An exposed stretch of β-strand poses a particular chemical problem. Its backbone amides and carbonyls are already hydrogen-bonded to water, so a binder must replace those bonds with equally good ones while also accommodating the neighbouring side chains. Our example is a glyoxalase from Gammaproteobacteria, where the site is a run of loop and strand beside a helix.

The target sequence is: MIEINGIAHLGIRIANFDRSIGFYRSLGFELTRDDPAEGVVVLSHPSGVVLNLLDSATSDNGNRNILMDEEQLYPGLTHIALQVADIVTAQREITALGLVITEGPVRFGDGSVSIFFRDPDRNVIELTQPQDNTI

We begin with this 65-residue minibinder: MTEEEVIEYLKEKGFDAEVDEENKVFIITRTDEDGDIYQANVLSSKIEKFLEENPDRQLELVKIN

Folding the sequences together gives this model.
Amino acid sequence: MIEINGIAHLGIRIANFDRSIGFYRSLGFELTRDDPAEGVVVLSHPSGVVLNLLDSATSDNGNRNILMDEEQLYPGLTHIALQVADIVTAQREITALGLVITEGPVRFGDGSVSIFFRDPDRNVIELTQPQDNTI
Amino acid sequence: MTEEEVIEYLKEKGFDAEVDEENKVFIITRTDEDGDIYQANVLSSKIEKFLEENPDRQLELVKIN
Repeated sequence: MIEINGIAHLGIRIANFDRSIGFYRSLGFELTRDDPAEGVVVLSHPSGVVLNLLDSATSDNGNRNILMDEEQLYPGLTHIALQVADIVTAQREITALGLVITEGPVRFGDGSVSIFFRDPDRNVIELTQPQDNTI
Repeated sequence: MTEEEVIEYLKEKGFDAEVDEENKVFIITRTDEDGDIYQANVLSSKIEKFLEENPDRQLELVKIN
């Protein structure tokens, strides 16, 4: 049996390092490694979330996500969901950063409340407040 | 439906609606009698499905203030 101990990182192919680094820094990520030989920048969040930004893109897709901006609904990895304690505060902070909330706030059947927005390459980011009172 | 038709439909249902043309997002709000503001943003590409799933029911907007 393969024993998985967690998520190590999420890999994101990007068009422009400075643009993406600046964006994820505004969300509280910090640059923790720059590896030119591998073509990767590592961004780490105090919560333990790690992103590998990859420079392997051969063209800039501009304002279009090749999966999520299609009319057809193809299978694929659709978004990253990051957990927050207070969705109203999160919405205020995202709006104050000048970012556009593309969907939400929306309440799901499990009682969670989410907002969605795009990174500079239009990858979908969800911030979600769970309805969990396990304390 | 055109953007104008969506906005008029929502206004008939008692909601304020605007379109952010650059980002292709509908911004739907309602202010109640107590001054509480409820909002939901919806992608223009998803607006017809959103309206179909919430036809003549109360739209489930989330209080933001």

All the structures and effects discussed here come from computation, and none from experiment.

In the starting model, the binder's third strand lies along the target. Binder Asn41 hydrogen-bonds to the backbone of target Ile101 and pairs, backbone to backbone, with target Gly104. Binder Lys46 forms a salt bridge with target Glu103, and binder Val62 rests against target Pro105 and Val113. Mutations are always in the binder, and each variant is built on and compared with the best design so far, the current lead.

We start with asparagine 41 to glutamate and isoleucine 64 to threonine. Predicted affinity falls sharply, and no reliable bound structure emerges. The Asn41 amide can donate a hydrogen bond to a backbone carbonyl such as that of target Ile101, whereas a carboxylate cannot. That is a plausible cause, although Ile64, which grazes target Val88, Gln91 and Pro105, changes too.

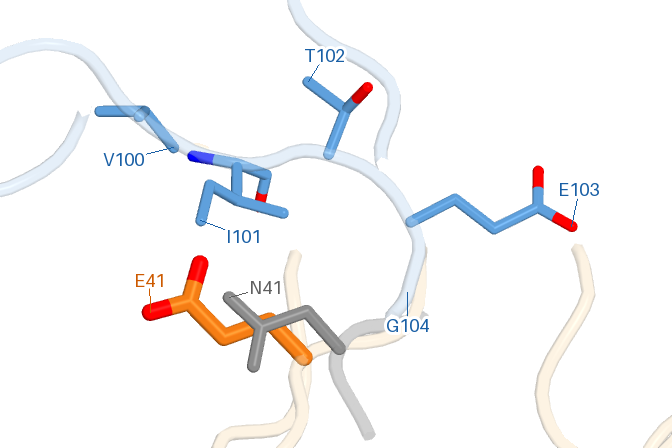
Asparagine 41 to glutamate beside target Val100 to Gly104, with the old side chain in gray, the new one in orange and target residues in blue. Each close-up shows one of several predicted models, with close polar atoms joined by dashes; the description keeps to bonds found in a majority of the models.

Glutamate 60 to isoleucine with isoleucine 64 to leucine is predicted to be very detrimental to binding. The model cannot place this binder with any certainty. Glu60 has no consistent target contact at this stage and Ile64 only marginal ones, so the contacts leave the loss unexplained.

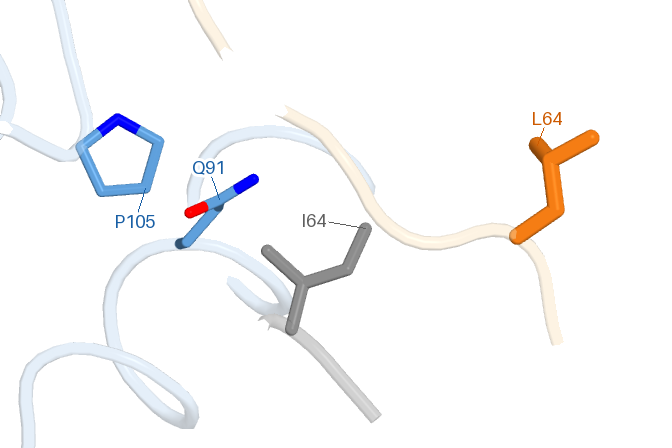
Isoleucine 64 to leucine near target Gln91 and Pro105, with the variant laid onto the earlier design's pose.

The variant carrying valine 42 to phenylalanine and valine 62 to isoleucine is compared with the current lead, and its modelled binding is judged better. Phe42, like the valine before it, only brushes target Thr102. Ile62 keeps target Pro105 and Val113 and also reaches Arg107. Its extra carbon may cover this largely nonpolar patch more fully, but the credit belongs to the pair. Both mutations are carried forward.

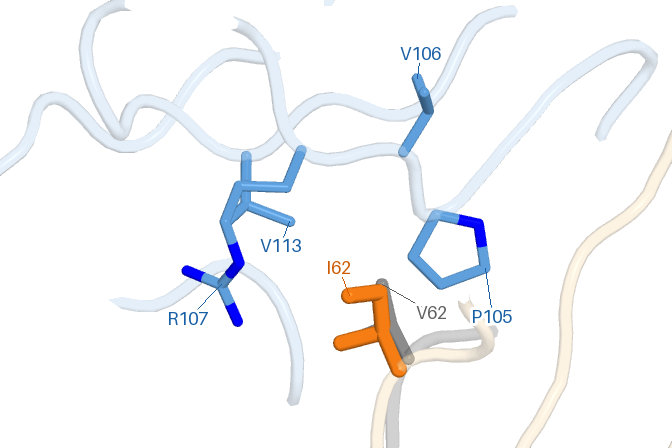
Valine 62 to isoleucine among target Pro105, Val106, Arg107 and Val113.

With glutamine 58 to glutamate and glutamate 60 to valine, predicted affinity is greatly decreased. In the current lead, Gln58 has no lasting target contact, but Glu60 now forms a salt bridge with target Arg107. Valine cannot supply that charge. With no dependable complex to inspect, we cannot separate this loss from the effect of a new charge at 58.

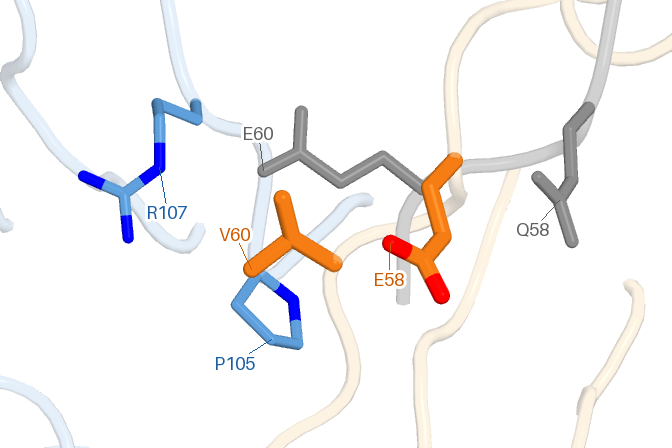
Glutamate 60 to valine and glutamine 58 to glutamate, with target Pro105 and Arg107.

For binding, leucine 43 to arginine with isoleucine 62 to aspartate is expected to be highly unfavorable. No convincing binding mode remains. Leu43 lies against target Thr102 and Glu103, pairing with the Thr102 backbone, and Ile62 covers target Pro105 and Val113. Putting charges in these places probably costs both nonpolar contact and the energy of stripping away water.

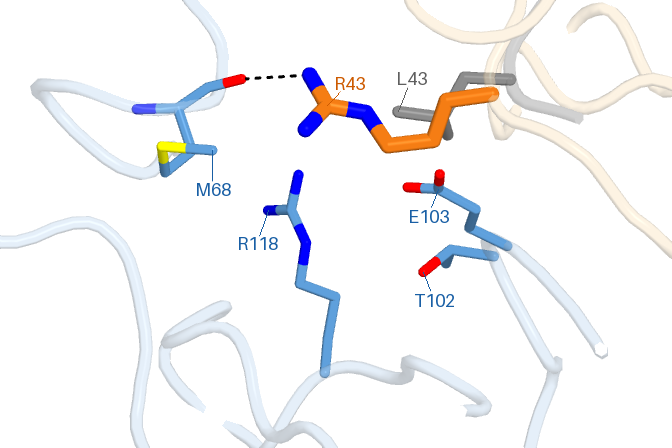
Leucine 43 to arginine, with target Met68, Thr102, Glu103 and Arg118.

Asparagine 23 to proline and glutamine 39 to glutamate give a variant whose computed binding is judged much worse, with no settled placement. Asn23 sits in a loop against target Val100, and Gln39 skims target Gln91 and Pro105. Proline restricts the backbone and glutamate adds charge, and either could disturb the fit.

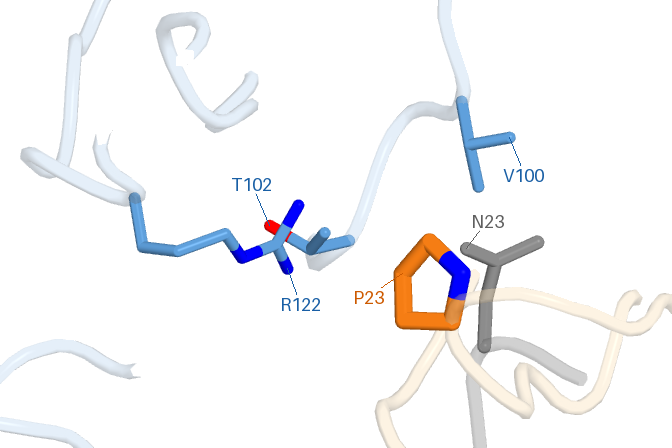
Asparagine 23 to proline near target Val100, Thr102 and Arg122.

Next come alanine 40 to glutamate and lysine 46 to aspartate. Predicted affinity drops steeply, and the complex becomes uncertain. Aspartate puts a like charge where Lys46 pairs with target Glu103, while Glu40 brings another acid to a position just beside target Gly104 and Pro105. Repulsion is a reasonable inference.

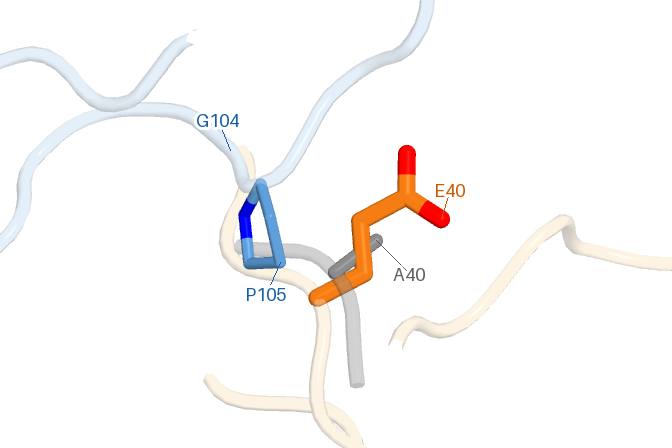
Alanine 40 to glutamate beside target Gly104 and Pro105.

Asparagine 23 to leucine with asparagine 41 to histidine is computed to be strongly detrimental. Again there is no trustworthy bound structure. Leucine looks a reasonable neighbour for target Val100. Histidine can donate a hydrogen bond, but its rigid ring may not present that donor to the target Ile101 backbone as asparagine does. Neither mutation is isolated.

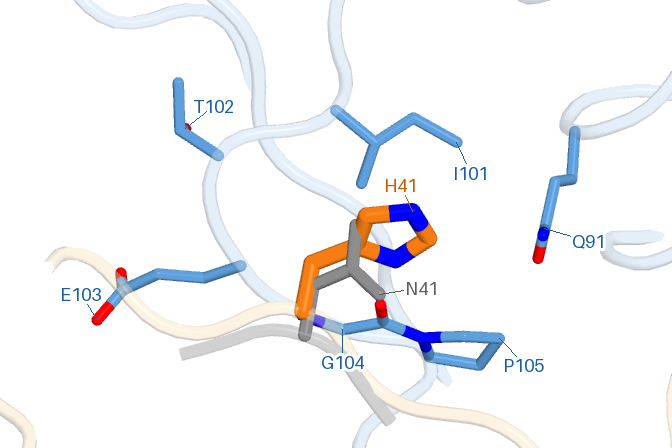
Asparagine 41 to histidine, with target Gln91 and Ile101 to Pro105.

Set against the current lead, valine 25 to asparagine with isoleucine 64 to leucine is predicted to bind far worse, without a well-defined complex. Val25, on the second strand, contacts target Thr102, and an amide would make that contact more polar. Notice that Leu64, at the edge of the target helix, has now appeared in two poor variants, so it may contribute.

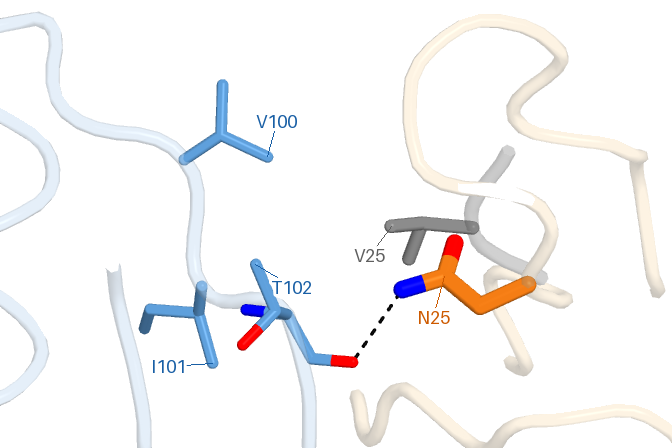
Valine 25 to asparagine beside target Val100, Ile101 and Thr102.

Glutamine 39 to isoleucine and asparagine 41 to glycine lower the expected affinity severely, and the model finds no secure docking. Gln39 has only slight contact to lose. Glycine, however, removes the side chain that bonds to target Ile101, and its flexibility may loosen the strand that pairs with target Gly104.

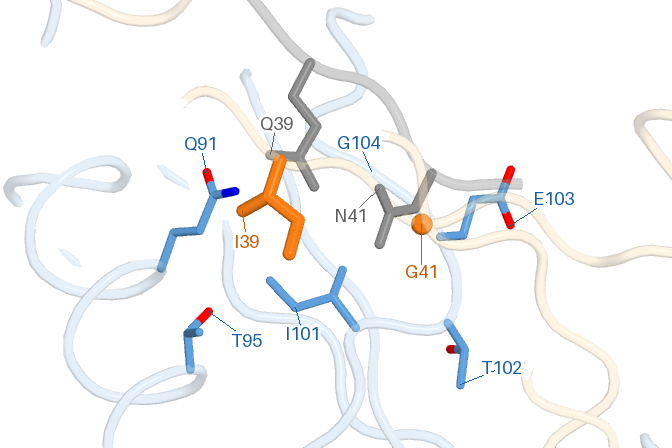
Asparagine 41 to glycine and glutamine 39 to isoleucine, with target Gln91, Thr95 and Ile101 to Gly104.

Leucine 43 to isoleucine with isoleucine 62 to methionine is predicted to harm binding greatly, leaving no credible complex. Both mutations preserve hydrophobicity, so shape is the likelier issue. Isoleucine branches closer to the backbone that pairs with target Thr102, and methionine offers a longer, more flexible chain to target Pro105 and Val113.

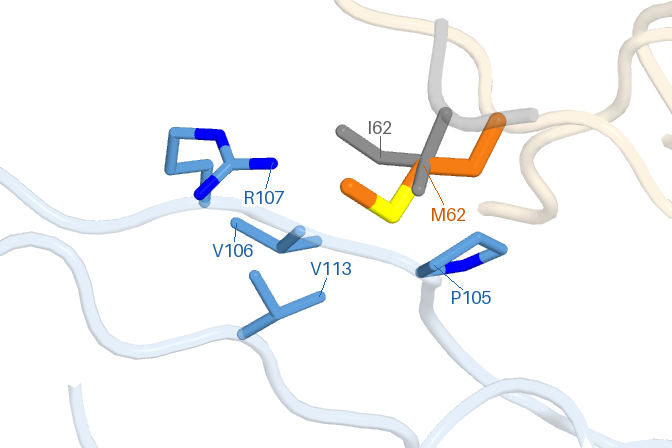
Isoleucine 62 to methionine among target Pro105, Val106, Arg107 and Val113.

The variant with asparagine 41 to glutamine and glutamate 52 to lysine is judged, by computation, to bind better than the current lead. Gln41 keeps the hydrogen bonds to target Ile101 and Gly104, consistent with an amide suiting this position. Helix residue 52 has no regular target contact before or after. The binder shifts: Phe42 now meets target Glu103, Val25 moves from target Thr102 to Val100, and Lys46 trades its salt bridge for a hydrogen bond to the target Met68 backbone. Either mutation could drive this, and both are kept.

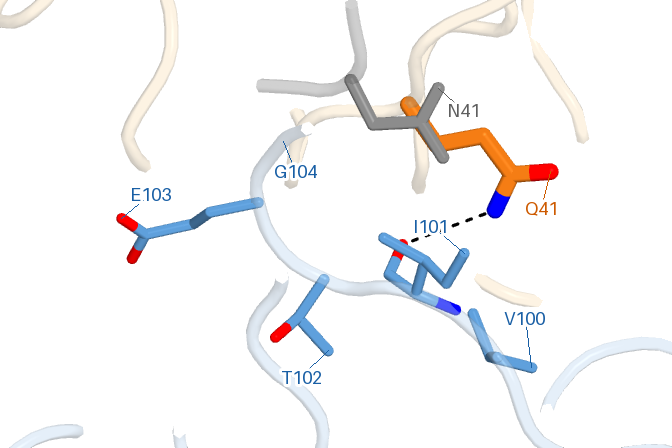
Asparagine 41 to glutamine alongside target Val100 to Gly104.

With glutamine 41 to asparagine and phenylalanine 42 to valine, predicted affinity roughly matches the current lead. Asn41 makes the same hydrogen bonds as glutamine. Val42 loses the ring's contact with target Glu103, but binder Phe50 now touches that residue and the Lys46 salt bridge returns. The two arrangements seem comparable, and the current lead stays.

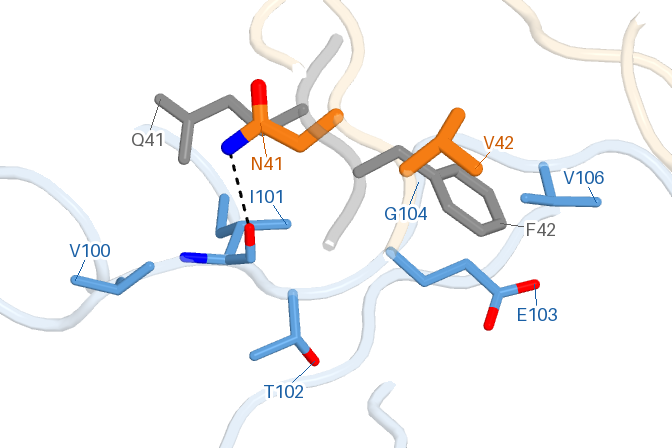
Glutamine 41 to asparagine and phenylalanine 42 to valine, with target Val100 to Gly104 and Val106.

Glutamine 41 to glutamate with arginine 57 to methionine is expected to be very damaging, and no reliable placement is found. Glutamate has nearly the shape of glutamine but lacks its donor for the target Ile101 backbone, echoing the first variant. Arg57, which lies against target Phe108, is also replaced, so the evidence is suggestive only.

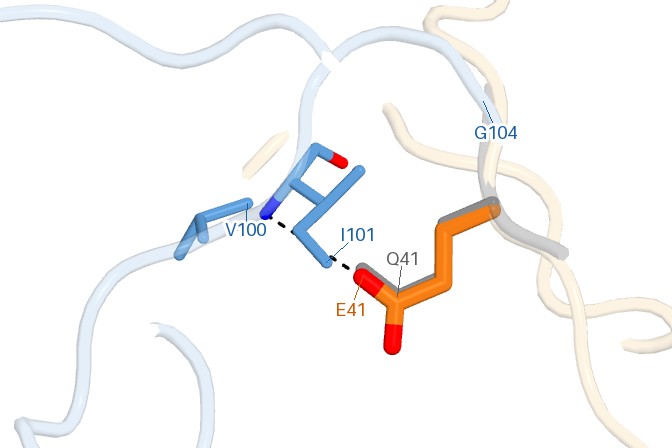
Glutamine 41 to glutamate near target Val100, Ile101 and Gly104.

Glutamine 41 to asparagine with glutamate 60 to lysine is judged far worse in modelled binding. The binder shifts, although Asn41 retains its hydrogen bonds. In the current lead, Glu60 pairs with the target Pro105 backbone, touches target Val113 and forms a salt bridge with target Arg107. Lys60 keeps none of these. Since Asn41 has been tolerated before, repulsion between lysine and arginine is the likelier explanation.

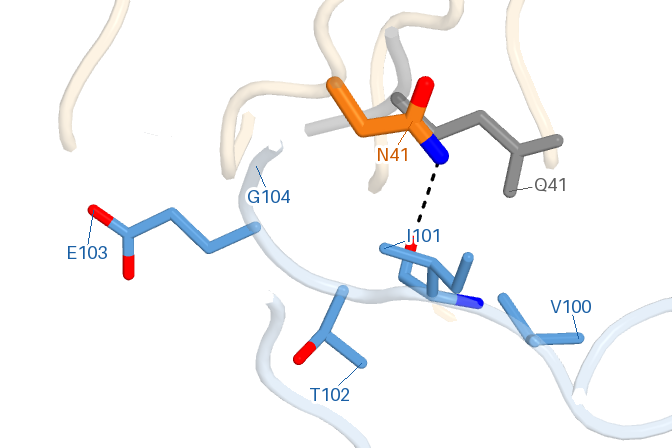
Glutamine 41 to asparagine alongside target Val100 to Gly104.

Arginine 57 to proline and glutamate 60 to valine raise predicted affinity by a large margin. Pro57 gives up target Phe108, and Val60 gives up the salt bridge. Instead, Val60 lies against target Val106 and pairs with the Arg107 backbone, a bond previously made by binder Gln58. Phe42 also reaches target Val106, and Ala40 settles against target Gly104. Proline may reshape the loop so that valine joins this nonpolar cluster. Recall that Val60 fared badly alongside Glu58 in an earlier lead, so its value appears to depend on context. This pair is carried forward.

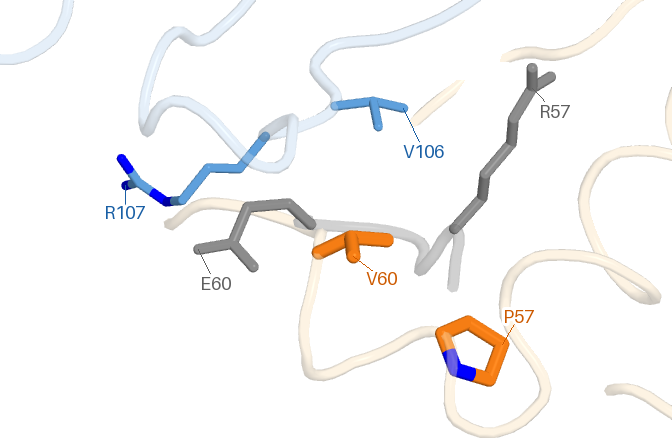
Glutamate 60 to valine and arginine 57 to proline near target Val106 and Arg107, with the old binder laid onto the new pose.

Valine 25 to tryptophan with isoleucine 64 to valine is predicted to be strongly detrimental, with no dependable complex. Val25 now just skims target Val100 and Ile101, and an indole may be too bulky there. Ile64 bonds to target Arg92 through its backbone, which valine could also do, so the contacts give no clear account of its role.

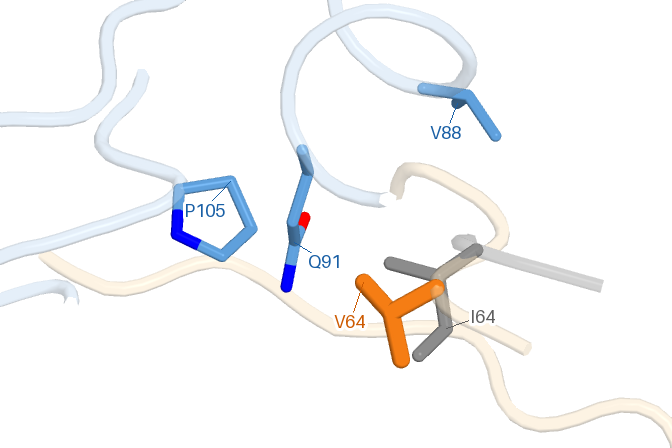
Isoleucine 64 to valine near target Val88, Gln91 and Pro105.

The variant with alanine 40 to threonine and phenylalanine 42 to threonine is computed to bind much worse than the current lead. Thr40 gains a hydrogen bond to the target Pro105 backbone, but Thr42 cannot reach target Val106. Val60 also loses both Val106 and its pairing with target Arg107. One new hydrogen bond apparently does not repay the loss of the cluster.

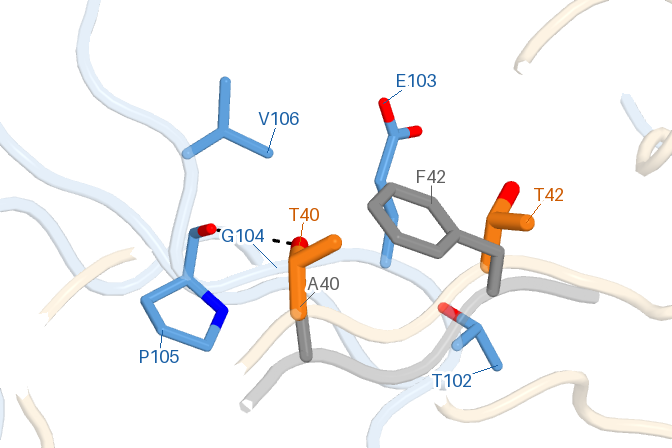
Phenylalanine 42 to threonine and alanine 40 to threonine, with target Thr102 to Val106.

With alanine 40 to leucine and phenylalanine 42 to threonine, predicted affinity is greatly decreased. Leu40 still touches target Gly104, but the binder shifts, Gln41 loses its bond to target Ile101, and both 42 and 60 lose target Val106. Thr42 is common to these two variants, which implicates it, although crowding at 40 may also matter. Val42 was tolerated earlier, before the Val106 cluster formed.

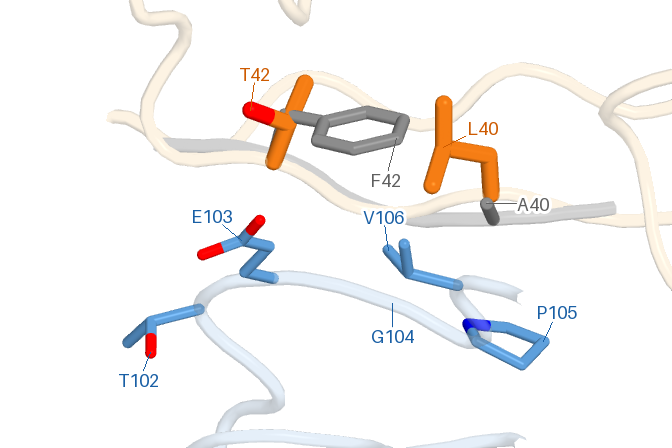
Phenylalanine 42 to threonine and alanine 40 to leucine, with target Thr102 to Val106.

The best design overall therefore carries Gln41, Phe42, Lys52, Pro57, Val60 and Ile62. It is predicted to bind far better than the starting design, and its interface is modelled with confidence.

Its sequence is: MTEEEVIEYLKEKGFDAEVDEENKVFIITRTDEDGDIYQAQFLSSKIEKFLKENPDPQLVLIKIN

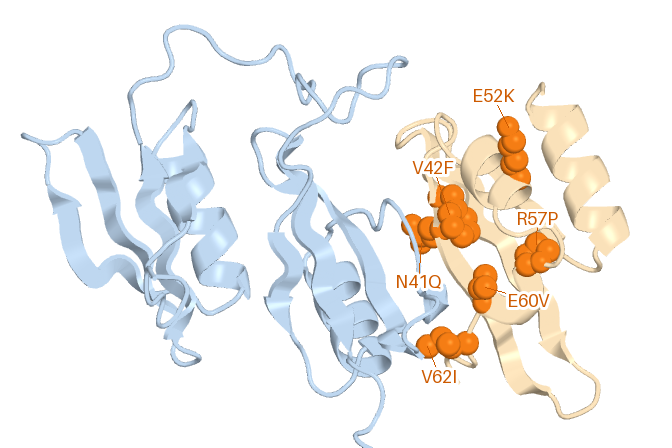
The final complex, with the target in pale blue, the binder in pale orange and the side chains that differ from the start as orange spheres.

What does this target want? The predictions favor backbone pairing from binder positions 43, 41 and 60 to target Thr102, Gly104 and Arg107, respectively. At 41 they favor a neutral amide, glutamine or asparagine, that can bond to the target Ile101 backbone. They favor a nonpolar cluster of Phe42, Phe50 and Val60 around target Val106, with Val60 accompanied by Pro57, along with isoleucine at 62 over target Pro105 and Val113. Small Ala40 against target Gly104, Leu43 against target Thr102, Asn23 beside target Val100, and the hydrogen bonds from Lys46 to target Met68 and from Ile64 to target Arg92 complete the interface.

The predictions disfavor acids at 40, 41 and 46, threonine at 42, lysine at 60, and replacements at 43 or 64, though each was tested only alongside another mutation. Neither starting nor intermediate salt bridges, to target Glu103 and Arg107, survive in the best design, which suggests that backbone pairing and close nonpolar fit matter more at this site.